The starting design is a nanobody directed at a DUF4357 domain-containing protein from Pseudomonadota. Every structure and binding outcome here is computed, and none is measured.

Target: MKKQSILHCDIKGLKARGYLVPNGFLVLKGSEAVHAERPSVKKWPWPRNMRQKLLEDGALIDKDVRLEFTEDVEFSSPSAAAAVIHGGHTNGLTAWKDWKGKTLKDMGSV

Starting design: QVQLQESGGGLVQPGGSLRLSCAASGRIDNIADASWFRQAPGKEREFVAVALRIGGLTFYADSVQGRFTVSRDDAKNTVYLQMNSLKPEDTAVYYCAITIFSPVSGEEEYWGQGTQVTVSA

Modelled complex:
Amino acid sequence: MKKQSILHCDIKGLKARGYLVPNGFLVLKGSEAVHAERPSVKKWPWPRNMRQKLLEDGALIDKDVRLEFTEDVEFSSPSAAAAVIHGGHTNGLTAWKDWKGKTLKDMGSV
Amino acid sequence: QVQLQESGGGLVQPGGSLRLSCAASGRIDNIADASWFRQAPGKEREFVAVALRIGGLTFYADSVQGRFTVSRDDAKNTVYLQMNSLKPEDTAVYYCAITIFSPVSGEEEYWGQGTQVTVSA
């Protein structure tokens, strides 16, 4: 499979890495996610449900102050990936950036 | 442009069933996530169900778990909500929301105009 550019998602000093795949977004092993869920899960709960499933499967592990991916995980979209990492509803087009800081939204606006 | 057409709403007795459909048309690459929301008069819009493309995963609001089933037919770009054991509390306008994703064109979210579901004795 031909890899796209590696993208980064930084939140409160936590780092996640991933790249676009044909039908979604792949988050790489070693990526971190916030431990706490955002208030938006009360009205949009599937990021919580997905985090719980990944913890049950062992694809995420609880490291006390953060969660960590133990394997590469494919999501249906950049926003789905970002929501799991941020602990709530998140715009993946602005959350994922290349090494120059250019967002996915910027890359699609030429 | 993508357009969503919801259908299947109506008036039903408590304990009855309805099947909602949301047909997406236009330039559709892939439906990434497909969701249903609902809004009763004077209340905030609330999440009902989501069908993710990856893994065939579905998630539901606690209030509908076990009674509602979301599904999708990607060949027809259509999302369904089977609603069983309907209660007066399910009365609301039901909205379809679809995220379409392509690595080339990016990620777009679309909403339907809604379809009324009324459950009354």

Numbering is sequential along each chain, without an antibody scheme. The binder's framework meets the target at Lys43–Pro45, while CDR2 covers helical Trp46, Asn49, Met50 and Lys53 and reaches Glu74–Ser76. CDR1 touches target Asn23 and Ser76, and CDR3 spans the Leu20–Gly24 region, Ser77–Ser79 and Leu93.

## Step 1: positions 54 and 103

Per the model, binding after p.Ile54Val + p.Pro103Met moves upward from the starting level. In CDR2, Val54 keeps isoleucine's contacts with target Glu74–Ser76 and adds a backbone hydrogen bond to Ser76, although binder Arg53 loses its bond there. In CDR3, proline touches only target Pro22, whereas methionine also reaches Gln4, Leu20 and Val21. Methionine also supplies the backbone NH that proline lacks and hydrogen-bonds to the Pro22 backbone. Either substitution may contribute, and both enter the working design.

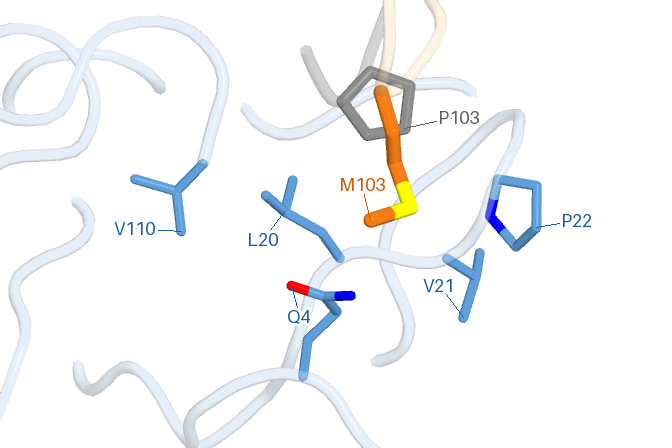
p.Pro103Met beside target Gln4 and Leu20–Pro22, with the old side chain gray, the new one orange and target residues blue. Dashes in these pictures mark polar contacts in a single prediction; the text counts only contacts that most of the models share.

## Step 2: positions 57 and 101

p.Leu57Lys + p.Phe101Pro, applied to the working design, yields a far looser predicted binder with no reliable placement. Lysine may be repelled by target Lys53, which Leu57 touches along with Met50. Proline may distort CDR3 where Phe101 lies between target Leu20 and Pro78. Neither is kept.

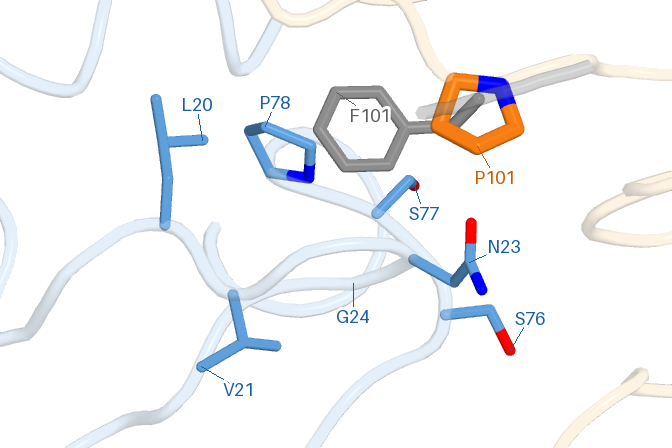
p.Phe101Pro, overlaid on the earlier pose, near target Leu20, Asn23 and Pro78.

## Step 3: positions 52 and 101

Evaluated next, p.Leu52Ile + p.Phe101Val is predicted to bind about as strongly as the working design, which stays. Like leucine, Ile52 only grazes target Trp46, Met50 and Ser76. The smaller Val101 retains target Asn23, Gly24 and Ser77 but loses Leu20 and Pro78. New CDR1 hydrogen bonds to Asn23 and Ser76 may offset this and other losses.

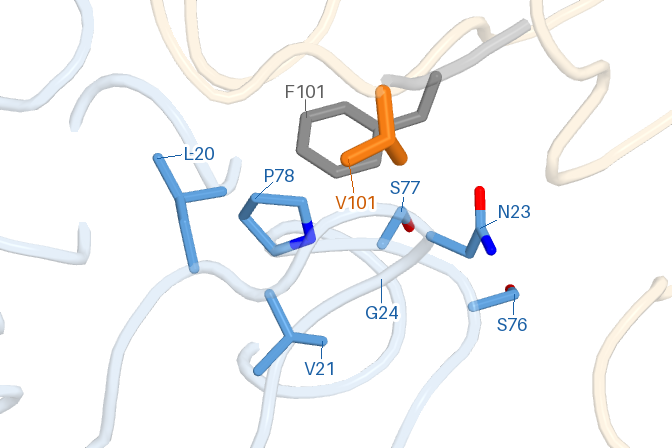
p.Phe101Val near target Leu20, Asn23, Gly24, Ser77 and Pro78.

## Step 4: positions 52 and 54

The p.Leu52Ile + p.Val54Tyr variant's predicted engagement likely fades, and it is dropped. Ile52 now rests against target Trp46. Tyr54 keeps the backbone bond to target Ser76 but fits against Glu74 alone, where valine also covers Phe75 and Ser76. Since Ile52 appears tolerated in step 3, the bulky ring is the likelier cause.

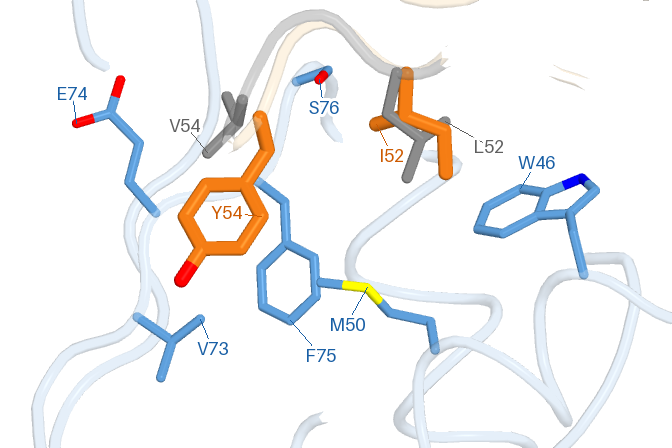
p.Leu52Ile + p.Val54Tyr beside target Trp46, Met50 and Glu74–Ser76.

## Step 5: positions 32 and 102

If p.Ala32Val + p.Ser102Gly is introduced, binding is expected to weaken sharply. The model finds no dependable pose, and the pair is rejected. Valine may crowd target Ser76, to which Ala32 in CDR1 makes a backbone hydrogen bond. Ser102 only brushes target Pro22 and Asn23, but glycine could loosen CDR3.

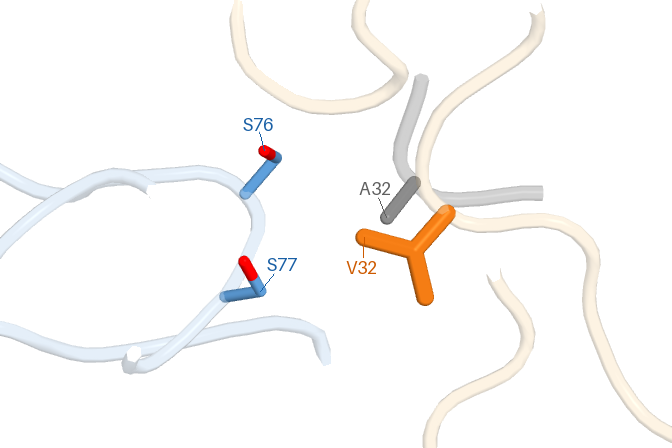
p.Ala32Val beside target Ser76 and Ser77.

## Step 6: positions 52 and 107

The p.Leu52Ser + p.Glu107Asp mutant should, by prediction, bind far less avidly than the working design. It has no trustworthy pose and is discarded. Serine removes nonpolar bulk near target Trp46. In CDR3, aspartate may be too short to reproduce glutamate's hydrogen bonds to target Ser77 and Ser79 and its contact with Leu93.

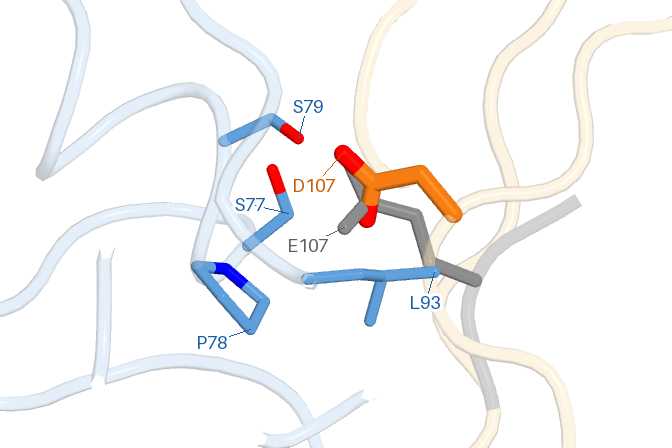
p.Glu107Asp, overlaid on the earlier pose, near target Ser77–Ser79 and Leu93.

## Step 7: positions 59 and 103

Modelled binding after p.Phe59Met + p.Met103Glu moves steeply downward, leaving the pose uncertain and the working design unchanged. The binder loses the CDR2 ring that covers target Trp46, Asn49 and Met50, and gains a charge beside nonpolar Leu20–Pro22. Either could be costly.

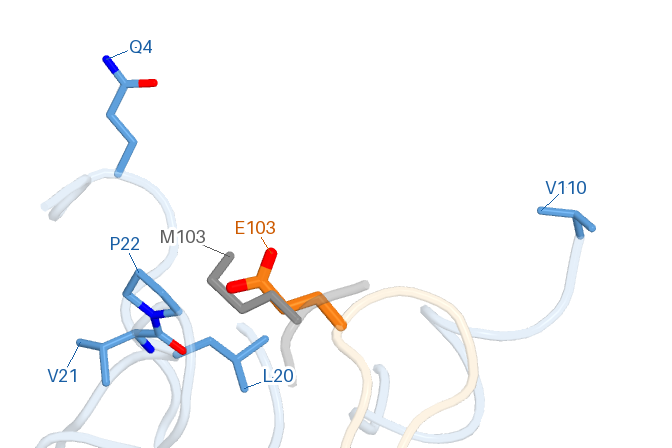
p.Met103Glu near target Gln4, Leu20–Pro22 and Val110.

## Step 8: positions 53 and 59

p.Arg53Tyr + p.Phe59Leu yields a much looser predicted binder without a credible pose, and is set aside. Tyrosine may be unable to replace arginine's hydrogen bond to the target Asn23 backbone. Leucine remains hydrophobic but offers no flat ring to target Trp46.

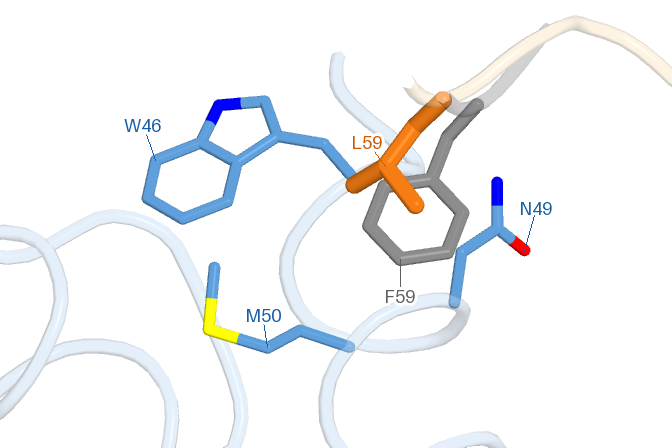
p.Phe59Leu beside target Trp46, Asn49 and Met50.

## Step 9: positions 50 and 54

On evaluation, p.Val50Met + p.Val54Asn is predicted to bind far more weakly than the working design. Its placement is unresolved, and it is dropped. Methionine may overfill valine's space against target Trp46, while polar asparagine may fit poorly against Glu74–Ser76.

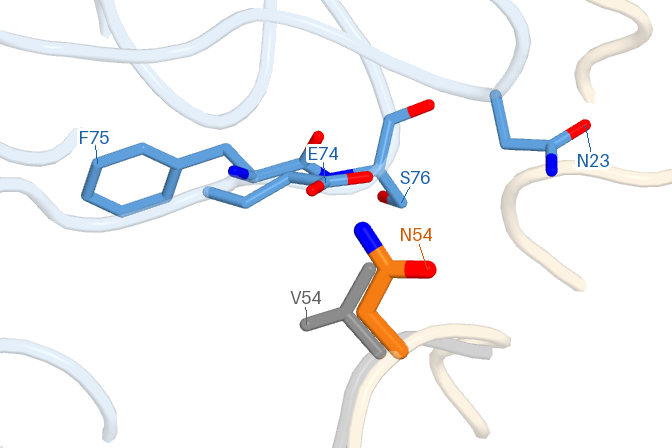
p.Val54Asn near target Asn23 and Glu74–Ser76.

## Step 10: positions 59 and 101

The p.Phe59Asn + p.Phe101Val variant's modelled engagement likely fades severely. No convincing pose emerges, and neither substitution is retained. Val101 appears tolerated in step 3, which points to position 59, where a small amide would leave target Trp46 and Met50 poorly covered.

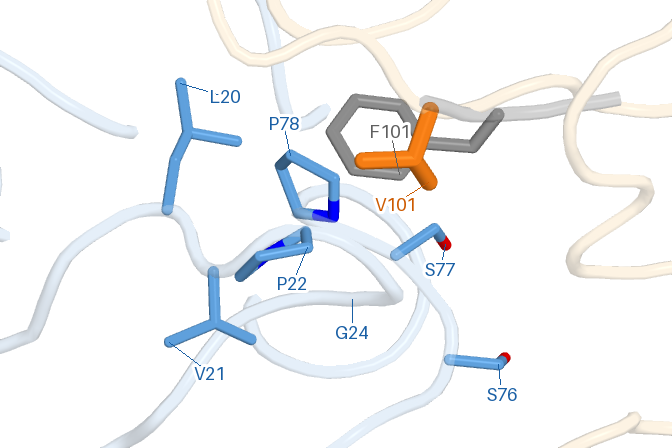
p.Phe101Val near target Leu20–Pro22, Gly24 and Ser76–Pro78.

## Step 11: positions 52 and 105

If p.Leu52Phe + p.Ser105Leu is introduced, binding is expected to improve greatly, and both join the working design. Phe52 settles against target Trp46 and Met50, which leucine only skims. Binder Arg53 gains a salt bridge to target Glu74 and a backbone hydrogen bond to Ser76, while binder Leu57 loses Met50. Neither residue at CDR3 position 105 makes steady target contact. The ring filling space beside the helix is therefore the more plausible explanation, though it is not tested alone.

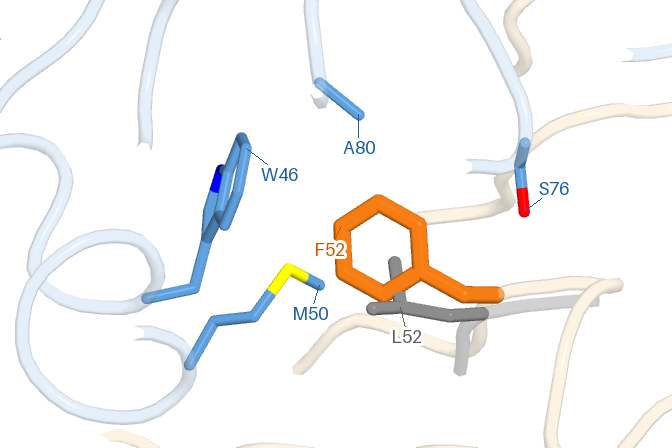
p.Leu52Phe beside target Trp46, Met50, Ser76 and Ala80.

## Step 12: positions 30 and 52

The p.Asn30Arg + p.Phe52Pro mutant is predicted to bind far less avidly than the working design. It lacks a reliable pose and is rejected. Proline removes the ring from target Trp46 and Met50 and may distort CDR2. Arginine may be too large where Asn30 in CDR1 meets target Asn23.

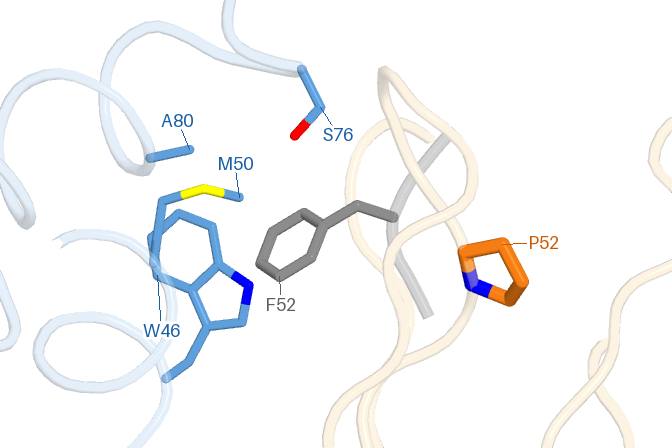
p.Phe52Pro beside target Trp46, Met50, Ser76 and Ala80.

## Step 13: positions 53 and 101

Per the model, binding after p.Arg53Ser + p.Phe101Leu moves downward, so the working design stands. Ser53 hydrogen-bonds to target Ser76 but gives up arginine's hold on Asn23 and Glu74. Leu101 loses target Leu20 and Pro78. Valine loses the same residues without evident cost in step 3, so the missing arginine may matter more.

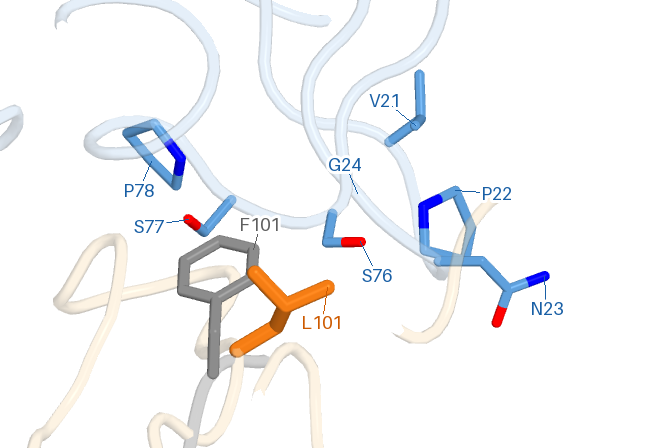
p.Phe101Leu near target Val21–Gly24 and Ser76–Pro78.

## Step 14: positions 103 and 107

p.Met103Ala + p.Glu107Asp yields a far looser predicted binder and is not kept. Alanine abandons target Gln4 and Leu20–Pro22, backbone bond included, and merely grazes Ser109 and Val110. Asp107 hydrogen-bonds to target Ser79 but misses Ser77 and Leu93. Both shorter side chains appear to lack reach, and the binder's Arg53 salt bridge also disappears.

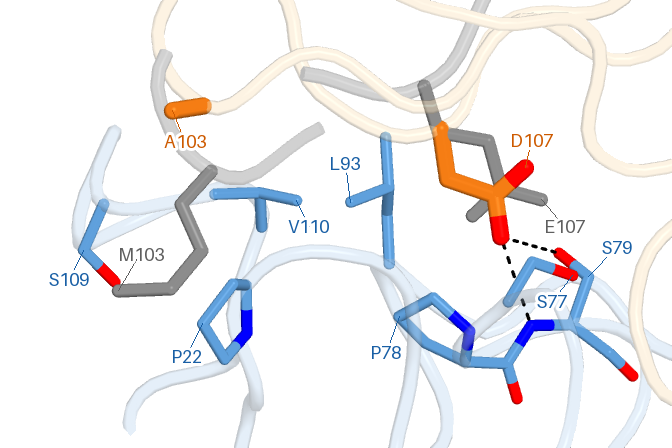
p.Met103Ala + p.Glu107Asp near target Pro22, Ser77–Ser79, Leu93, Ser109 and Val110.

## Step 15: positions 30 and 106

When evaluated, p.Asn30Trp + p.Gly106His is predicted to bind far more weakly than the working design and is discarded. Trp30 still touches target Asn23, and CDR3 position 106 has no lasting contact before or after, so local contacts explain little. The loops may shift, since binder Ala32, Arg53 and Phe101 each lose an interaction while Leu105 gains some.

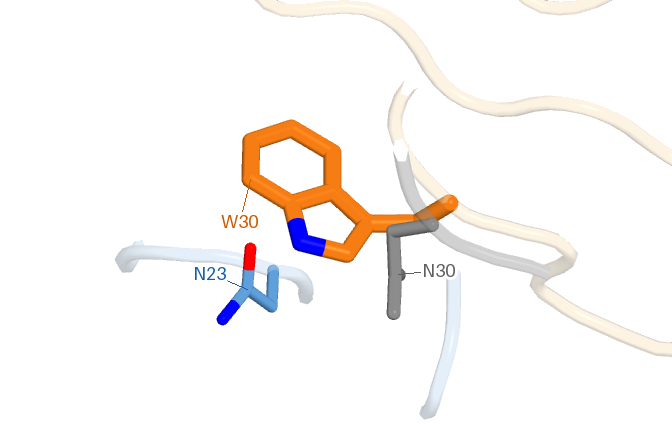
p.Asn30Trp beside target Asn23.

## Step 16: positions 33 and 107

The p.Asp33Ser + p.Glu107Tyr variant's predicted engagement likely fades markedly, and it is dropped. Ser33 in CDR1 loses only a faint contact with target Ser77. Tyr107 retains target Leu93 but forfeits the hydrogen bonds to Ser77 and Ser79, suggesting that bulk cannot replace the carboxylate. The binder's Arg53 salt bridge is lost too.

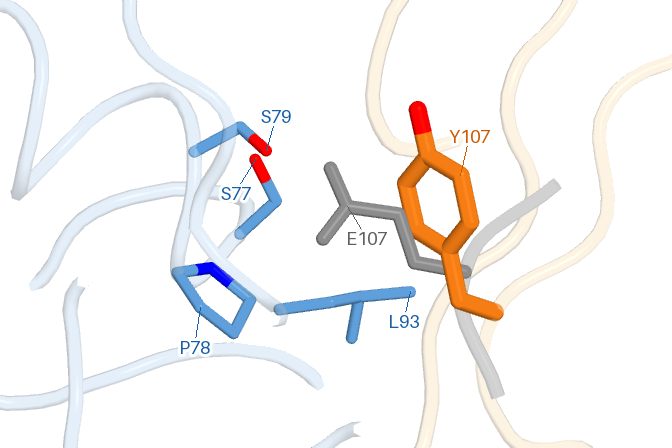
p.Glu107Tyr near target Ser77–Ser79 and Leu93.

## Step 17: positions 54 and 107

If p.Val54Gly + p.Glu107Ile is introduced, binding is expected to weaken sharply. No dependable pose results, and the working design stays. Glycine has no side chain to lay against target Glu74–Ser76, and isoleucine's side chain cannot hydrogen-bond to Ser77 or Ser79. Either may be responsible.

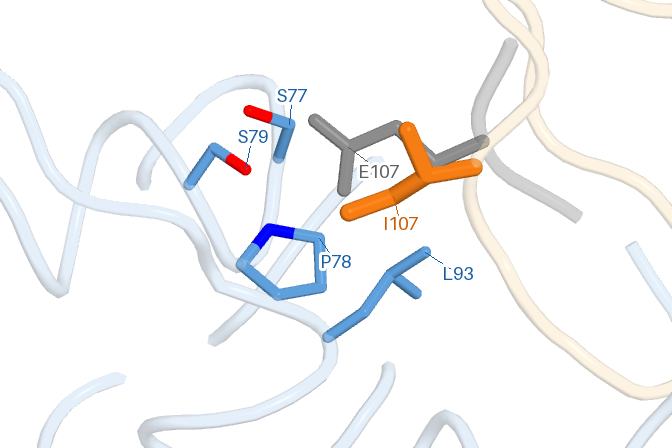
p.Glu107Ile near target Ser77–Ser79 and Leu93.

## The final design and the target's preferences

The best design is that of step 11, carrying p.Leu52Phe + p.Ile54Val + p.Pro103Met + p.Ser105Leu. Its interface is confidently modelled, and it is predicted to bind far better than the start.

Final design: QVQLQESGGGLVQPGGSLRLSCAASGRIDNIADASWFRQAPGKEREFVAVAFRVGGLTFYADSVQGRFTVSRDDAKNTVYLQMNSLKPEDTAVYYCAITIFSMVLGEEEYWGQGTQVTVSA

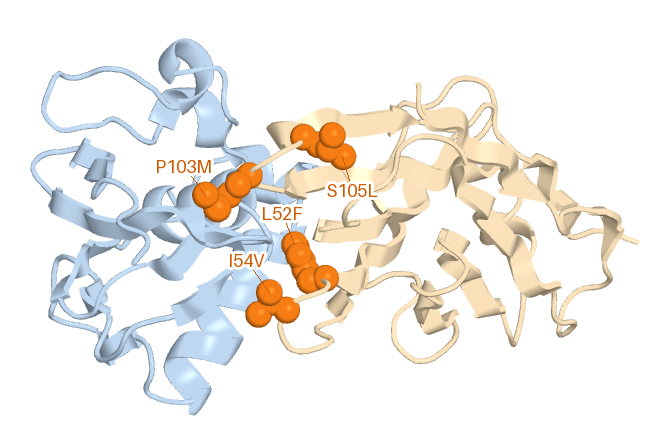
The whole final complex, with the target pale blue, the binder pale orange and side chains differing from the start as orange spheres.

Because substitutions come in pairs, preferences at single positions are inferences. The predictions favor aromatic rings at binder positions 52 and 59 against target Trp46 and Met50, flanked by nonpolar Val50 and Leu57. Along target Glu74–Ser76, they favor a compact hydrophobic residue at 54, a small one at 32, and Arg53 linking Glu74 with Asn23. In CDR3, they favor a long nonpolar side chain with a free backbone NH at 103 for target Leu20–Pro22, and glutamate at 107 for Ser77 and Ser79. Position 101 appears more forgiving, accepting valine in one pairing.

The predictions disfavor replacing Phe59 or Glu107, proline at 52 or 101, large side chains at 30, tyrosine at 54, and small or polar side chains at 52, 54 and 103.